Our target is a putative pterin-4-alpha-carbinolamine dehydratase from bacteria.

Here is its sequence: MPEALLPTAIAEVLLSLPDWSGDINGLRRTYRFADFKAAMAFMQTAAVAIDAANHHPEWSNVYNRVDVTLRTHDAGDRVTELDIKLARLLDMAAEKSAPAKPRAT

And here is the starting nanobody: EVQLVESGGGLVQPGGSLTLSCAASGSSISGYSLAWYRQAPGKKRELVAGITIGGSTIYMDSVKGRFTISRDNAKNSVYLQMNSLRAEDTAVYYCAALGVSENLQRYWGQGTLVTVSS

The predicted pose of the binder on its target:
Amino acid sequence: MPEALLPTAIAEVLLSLPDWSGDINGLRRTYRFADFKAAMAFMQTAAVAIDAANHHPEWSNVYNRVDVTLRTHDAGDRVTELDIKLARLLDMAAEKSAPAKPRAT
Amino acid sequence: EVQLVESGGGLVQPGGSLTLSCAASGSSISGYSLAWYRQAPGKKRELVAGITIGGSTIYMDSVKGRFTISRDNAKNSVYLQMNSLRAEDTAVYYCAALGVSENLQRYWGQGTLVTVSS
Repeated sequence: MPEALLPTAIAEVLLSLPDWSGDINGLRRTYRFADFKAAMAFMQTAAVAIDAANHHPEWSNVYNRVDVTLRTHDAGDRVTELDIKLARLLDMAAEKSAPAKPRAT
Repeated sequence: EVQLVESGGGLVQPGGSLTLSCAASGSSISGYSLAWYRQAPGKKRELVAGITIGGSTIYMDSVKGRFTISRDNAKNSVYLQMNSLRAEDTAVYYCAALGVSENLQRYWGQGTLVTVSS
């Protein structure tokens, strides 16, 4: 059973994930792409890694934007090491899908 | 809460050294994890080095043995000593502070340019 991370452990990890924000209840990132097709390509690329990891994001898509929240249901909807691993996998998938600049707003 | 101002960037030849400084104001850095990030043109921002409240350090692999992060809580400052500089180290370097409260608030400096060129 994955263990919920302390705020200090999450803070240390967020040093290496500059585009992610969060708290004990979730890691969060918004991805922005050139258009809808690029956002879909990101989600399709990510789906392969998500399925292989058997750990799934809470995410939504509006046009070129994908909003992501990561947390572990079995850990009381807290952040665990599984969420950190998934954050890195999603960042890698976004790089393969020609990501746009980080959200300005 | 905390404002961060970087200094010490400039033009340097390959193999040279620079020390970057980050002066904090508004709050003591003693309650923050601190880090240096860099961003080269057309690339995403990446962690270079981090130092926790307790003094533990982390470095990206390509700078290990060449760069050293340190903090001086009394001077409210964080430093990056960069040795054996390479062309690929060319970037804007940003100082950042990350609080450890429940919202894990992150604060950024405005950046200082380091150019490594022969």

Every structure here is predicted, and every verdict on binding is computed from those structures rather than measured.

We begin with T52->G, in the binder's CDR2, and for this variant the predicted affinity declines. The threonine rests against target E12. Glycine has no side chain to offer, and the variant cannot be placed on the target with confidence. The lost contact may be the cause, or perhaps a more flexible backbone. The starting design remains our incumbent, the best so far.

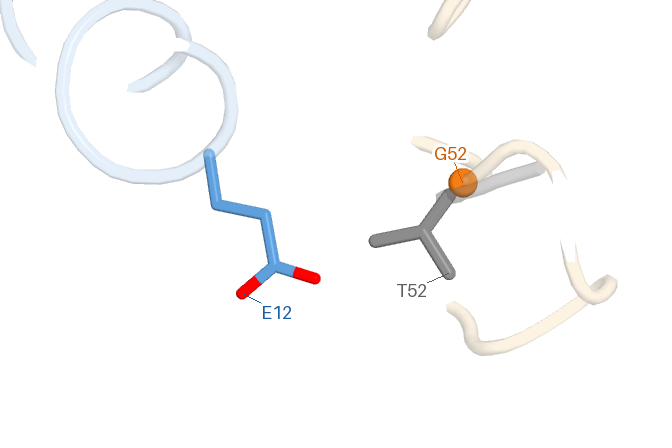
T52->G is shown beside target E12, with the old side chain in gray, the new residue in orange and the target in blue. Throughout, dashed lines are the polar contacts of just the one model drawn; only those that persist from model to model count as bonds in the text.

The next step is R106->Q, in CDR3. Relative to the incumbent, it makes the nanobody a far poorer predicted binder. The arginine hydrogen-bonds to the backbone of target L14, L17 and W20, and lies against L14 and P18, where a helix gives way to a loop. Such places often expose carbonyl oxygens, which suit arginine's charged, donor-rich tip. Glutamine is shorter and neutral, so it probably cannot bridge them, and no reliable pose emerges.

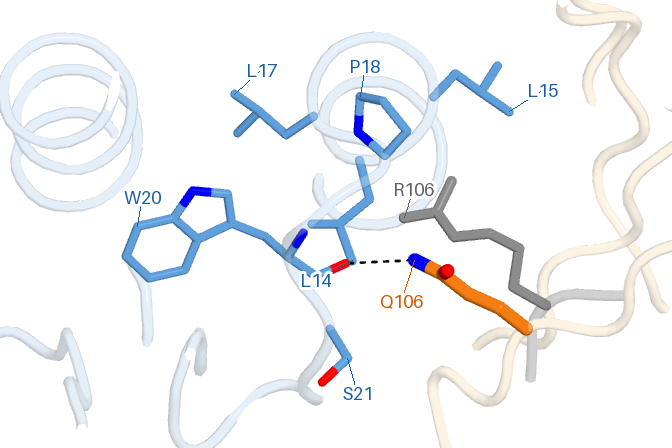
R106->Q is shown with target L14, L17, P18 and W20.

Now take S33->E in CDR1 together with L98->I in CDR3. Here is the call: predicted binding is sharply up. Serine touches only target L15, while glutamate reaches A11 too. Leucine touches only target A11, while isoleucine meets A11, L14 and L15. Elsewhere, binder V100 picks up target P7, and binder K44 stops packing against target E95. Fuller coverage of the helix's nonpolar face is a plausible explanation, though we cannot divide the credit. Both substitutions carry forward in the new incumbent.

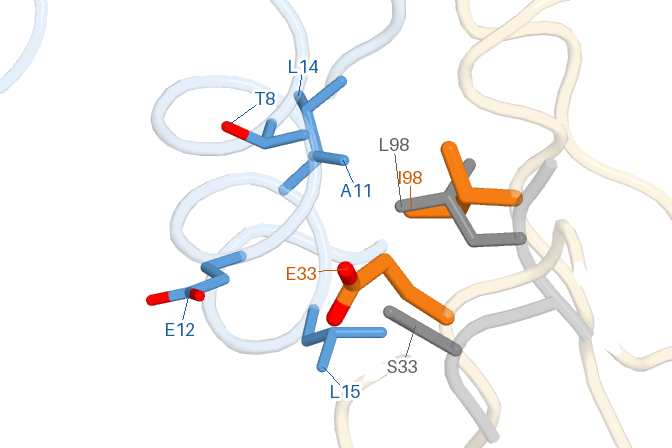
S33->E and L98->I are shown with target A11, L14 and L15.

For the variant with L34->E and R106->S, the predicted affinity declines steeply. Binder L34 only grazes target L15, and this position usually points into a nanobody's core, where a charge would be unwelcome. Serine, meanwhile, looks too short to replace arginine's bonds to the target backbone. The complex is too uncertain to read, and either substitution could be responsible. We keep neither.

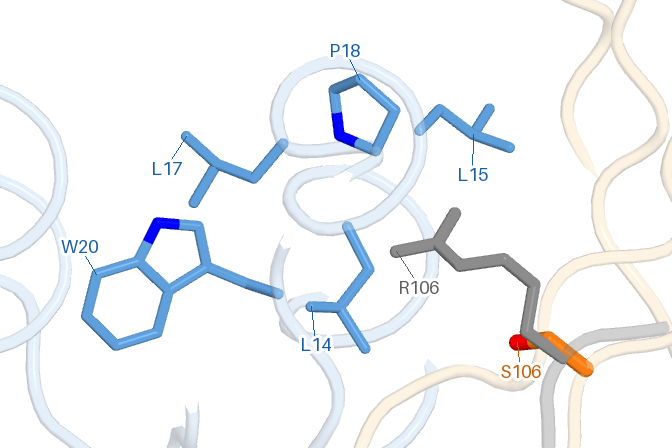
R106->S is overlaid on the incumbent's pose, near target L14, L17, P18 and W20.

Relative to the incumbent, L104->Y with R106->W gives a much poorer predicted binder. Binder L104, in CDR3, nestles between P7, I10, A11 and L14 on the target's helix and G22 and D23 on its strand. Tyrosine may be too large for that space, and tryptophan cannot reproduce arginine's spread of hydrogen bonds. Without a trustworthy pose, both ideas remain inferences.

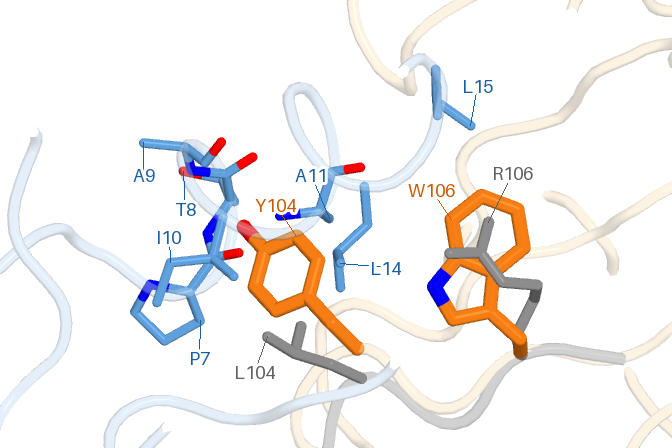
L104->Y and R106->W are overlaid on the incumbent's pose, near target P7, I10, A11 and L14.

Here is the call for R106->N on its own: computed binding is far down. The variant finds no convincing position on the target. Asparagine can donate hydrogen bonds, as glutamine can, so polarity alone seems insufficient. Engaging the backbone of target L14, L17 and W20 probably takes arginine's reach, and perhaps its charge.

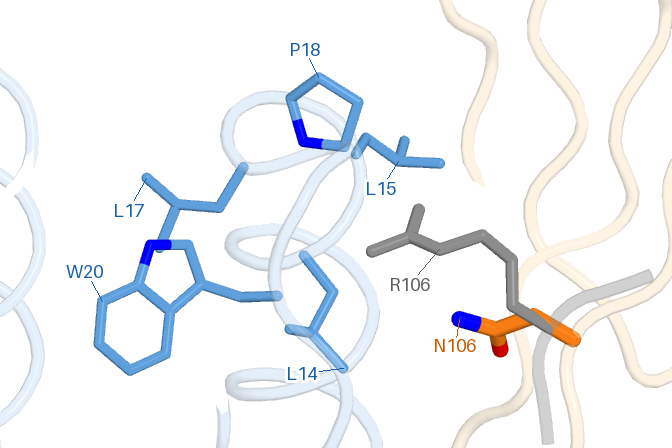
R106->N is placed on the incumbent's pose, beside target L14, L17, P18 and W20.

For the I98->Y variant, the modelled affinity falls a long way. Isoleucine sits against target A11, L14 and L15, whereas the placement with tyrosine is unreliable. My reading is that this patch suits a compact aliphatic side chain and has little room for a ring tipped with a hydroxyl. The incumbent keeps I98.

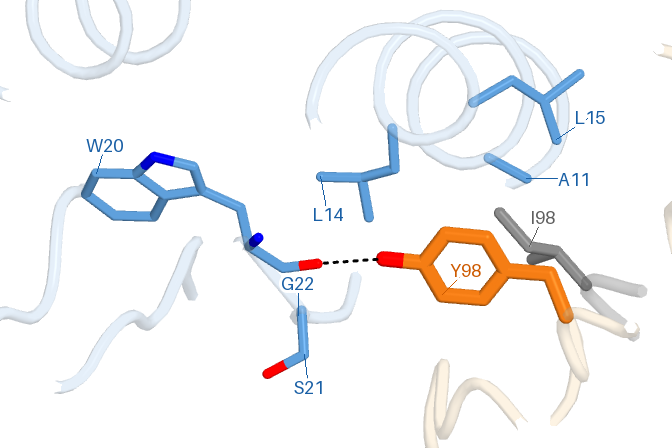
I98->Y is shown with target A11, L14, L15 and W20.

The next step pairs I98->L with R106->N, and against the incumbent it makes a far weaker predicted binder. Position 98 returns to leucine, which reaches only target A11 in the starting design, and the arginine that bonds to the target backbone is gone. There is no dependable structure to inspect. Since R106->N alone produces a large loss, we learn little about leucine versus isoleucine.

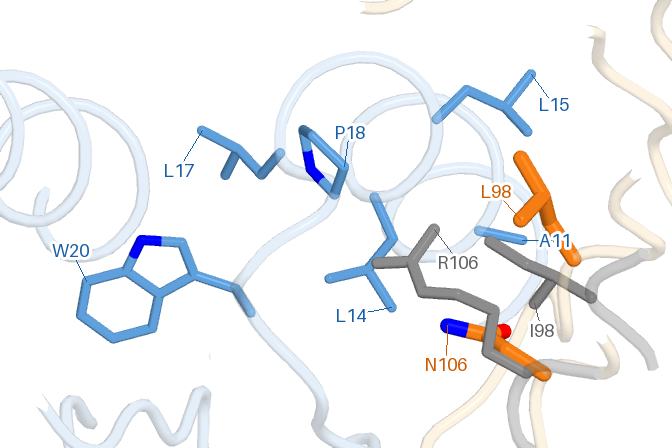
I98->L and R106->N are overlaid on the incumbent's pose, with target A11, L14, L15, L17 and W20.

For E33->S with L104->R, the call is that predicted binding is heavily down. The binder gives up the glutamate that touches target A11 and L15, and it brings a long, charged side chain to the largely nonpolar groove between helix and strand. You might expect target D23 to welcome an arginine, but no clear binding mode appears. The two effects cannot be separated here.

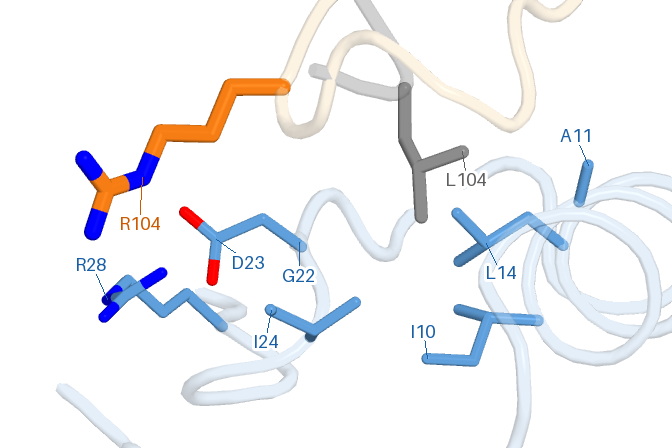
L104->R is placed on the incumbent's pose, near target I10, L14, G22 and D23.

With L104->D alone, the predicted affinity drops sharply. The leucine's contacts with the target's helix and strand give way to an uncertain pose. Aspartate is shorter and negatively charged, so it would probably fill the groove poorly, be costly to bury and face repulsion from target D23. This time we can assign the loss to position 104.

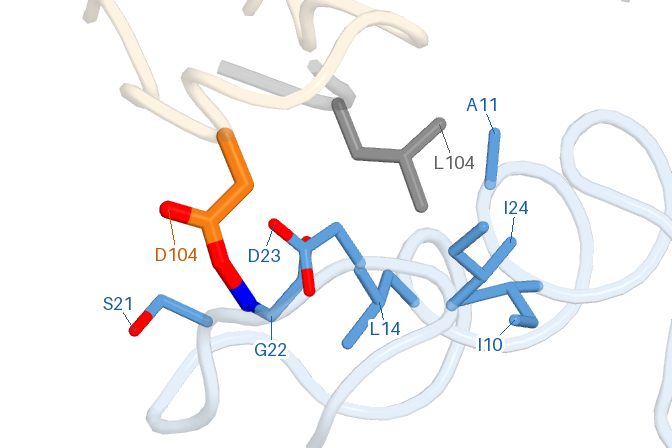
L104->D is shown with target I10, L14, G22 and D23.

Compared with the incumbent, E33->T plus I98->F makes a much poorer binder in the predictions. Both of the old residues lean on target A11 and L15, and where the new ones sit is unresolved. Phenylalanine may crowd the helix, as we suspect tyrosine does, but the shorter side chain at 33 could also contribute.

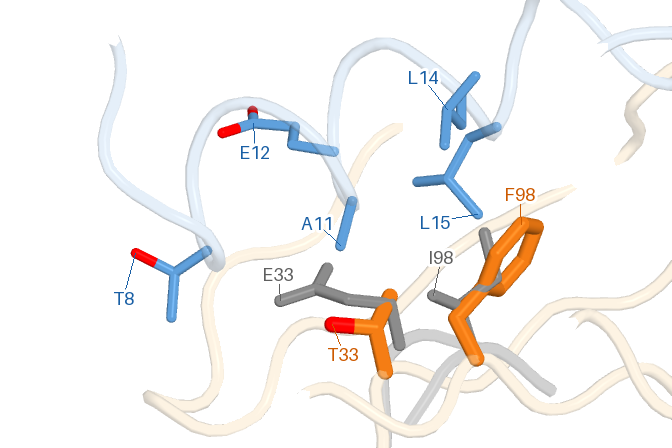
E33->T and I98->F are shown with target A11, E12, L14 and L15.

Here is the call for G50->F with L104->T: expected binding is far down. Binder G50, in CDR2, only brushes target L15, and there may be no room there for a ring. Threonine is shorter and more polar than leucine, and may leave the groove partly empty. The modelling gives no firm arrangement to check either idea against.

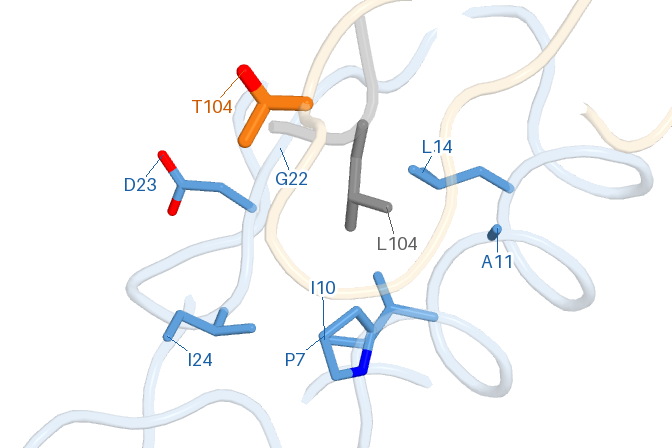
L104->T is overlaid on the incumbent's pose, near target P7, I10, L14 and D23.

For the variant carrying N103->D and R106->N, the computed affinity declines greatly. Binder N103 lies against target D23, so an aspartate would bring like charges together. But the pose is doubtful, and we know R106->N suffices for a large loss, so we cannot say whether N103->D adds to it.

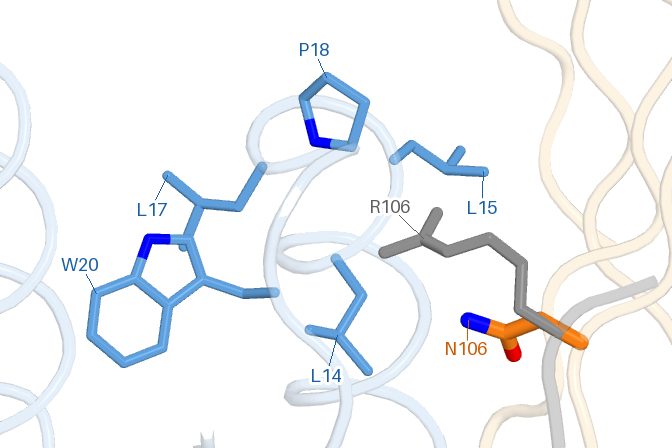
R106->N is shown on the incumbent's pose, with target L14, L15, L17, P18 and W20.

Relative to the incumbent, S28->T makes a roughly equivalent predicted binder. Neither serine nor threonine keeps up a contact with the target from this CDR1 position, which is probably why such a conservative substitution matters so little. The incumbent stays, with S28.

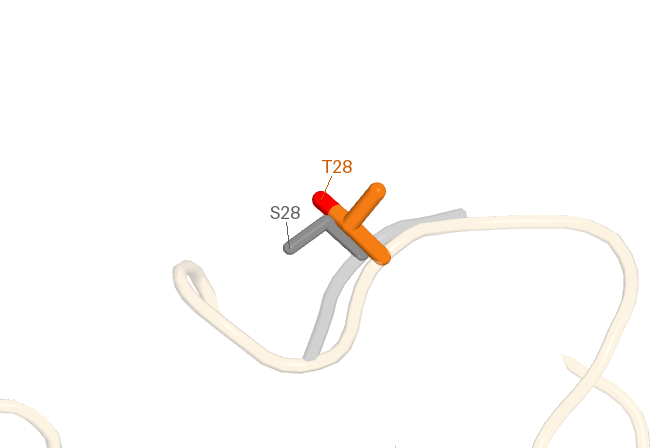
S28->T is shown with no target residue near enough to draw.

Here is the call for E33->L: predicted binding is up. Leucine keeps the contacts with target A11 and L15 and adds one with E12. It likely suits the nonpolar surface better, and it removes a negative charge near that target glutamate. The gain comes even though binder L47 loses touch with target S16, binder V100 with target P7, and binder L104 with target A11. This variant, with L33 and I98, becomes the incumbent.

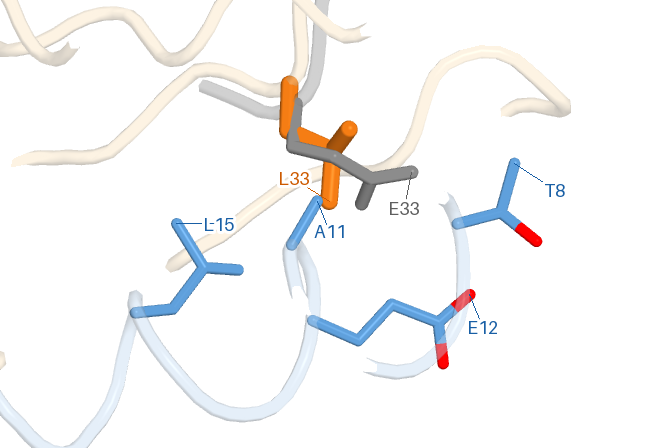
E33->L is shown with target T8, A11, E12 and L15.

For V100->Y with L104->T, the predicted affinity declines markedly. Tyrosine keeps valine's contact with target T8 and adds A11. Threonine, however, retains only target D23, where leucine also reaches P7, I10, L14 and G22. The emptied groove seems the likelier cause, although this step does not isolate it.

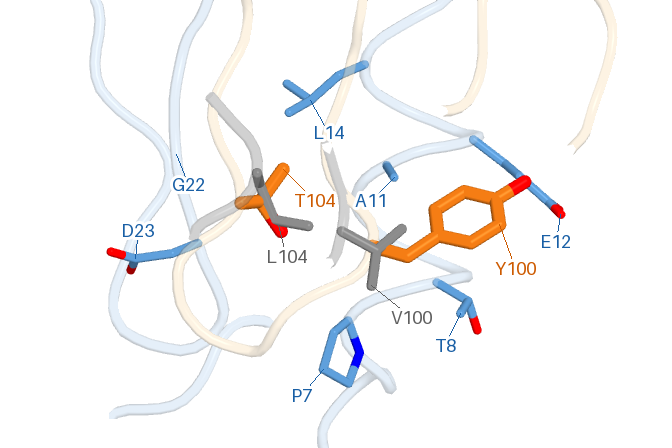
V100->Y and L104->T are shown with target P7, T8, A11, L14 and D23.

Against the incumbent, L104->E makes a far poorer predicted binder. Glutamate holds none of leucine's contacts and forms no lasting ones of its own. Binder V100 regains target P7, evidently without making up the difference. As with aspartate, a negative charge appears ill suited to a greasy groove bordered by target D23.

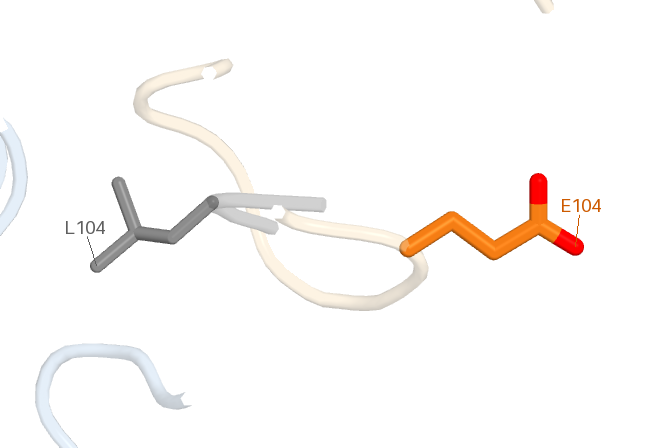
L104->E is shown with the incumbent laid onto the variant's pose, and no target residue is near enough to draw.

And the call for G50->V with L104->N: modelled binding is steeply down. Valine now rests on target L15, which glycine hardly reaches. Asparagine hydrogen-bonds to the backbone of target P7 and touches P7, I10 and D23, but lacks leucine's contacts with L14 and G22. Elsewhere, binder E102 meets target I24 and binder R106 bonds to the backbone of target P18, while binder T52 and V100 lose target E12 and T8, respectively. The new contacts may not repay the loss of a buried leucine, though valine could share the blame.

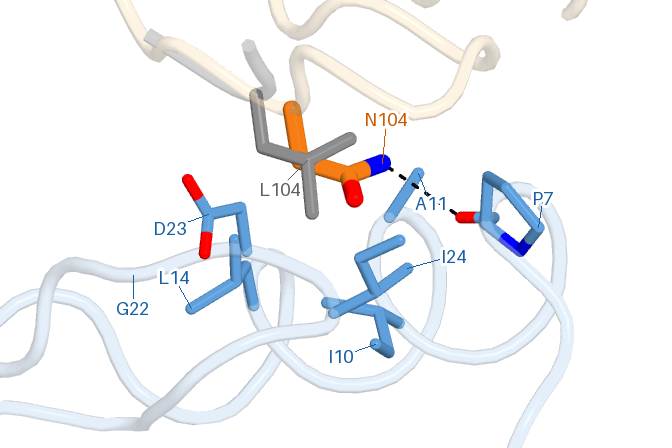
L104->N is shown with target P7, I10, L14, G22 and D23.

So the best design of the series is the incumbent from the E33->L step. It differs from the start by S33->L and L98->I and is predicted to bind far better, with moderate confidence in its modelled interface.

Here is its sequence: EVQLVESGGGLVQPGGSLTLSCAASGSSISGYLLAWYRQAPGKKRELVAGITIGGSTIYMDSVKGRFTISRDNAKNSVYLQMNSLRAEDTAVYYCAAIGVSENLQRYWGQGTLVTVSS

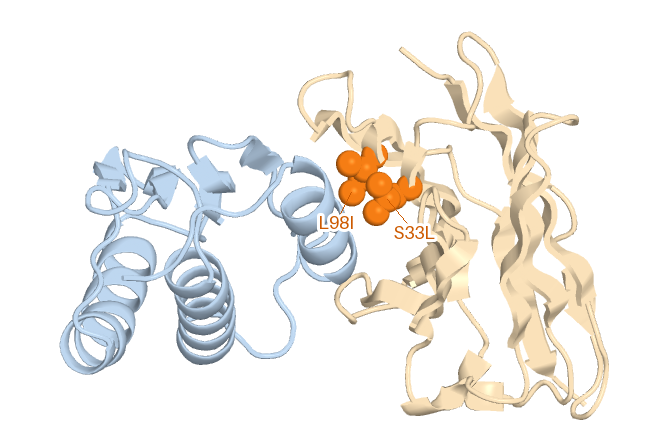
The whole final complex shows the target in pale blue and the binder in pale orange, with the side chains from S33->L and L98->I as orange spheres.

What, then, does this target want? The predictions favor aliphatic side chains against its helix: leucine at binder position 33 over target A11, E12 and L15, isoleucine at 98 over target A11, L14 and L15, and leucine at 104 in the groove between helix and strand. They favor arginine at 106, bonding to the target backbone where the helix ends, and threonine over glycine at 52. The binder's framework contributes too, with Y37, L47 and W108 around target L15 and P18, and K44 forming a salt bridge with target D19, though none of these positions is varied here.

The predictions argue against shorter polar residues at 106, against tyrosine and possibly other rings at 98, and against acids at 104, where every other replacement also fares badly, albeit alongside a second substitution. Above all, they favor keeping binder L104 and R106 while covering the helix with nonpolar side chains that fit.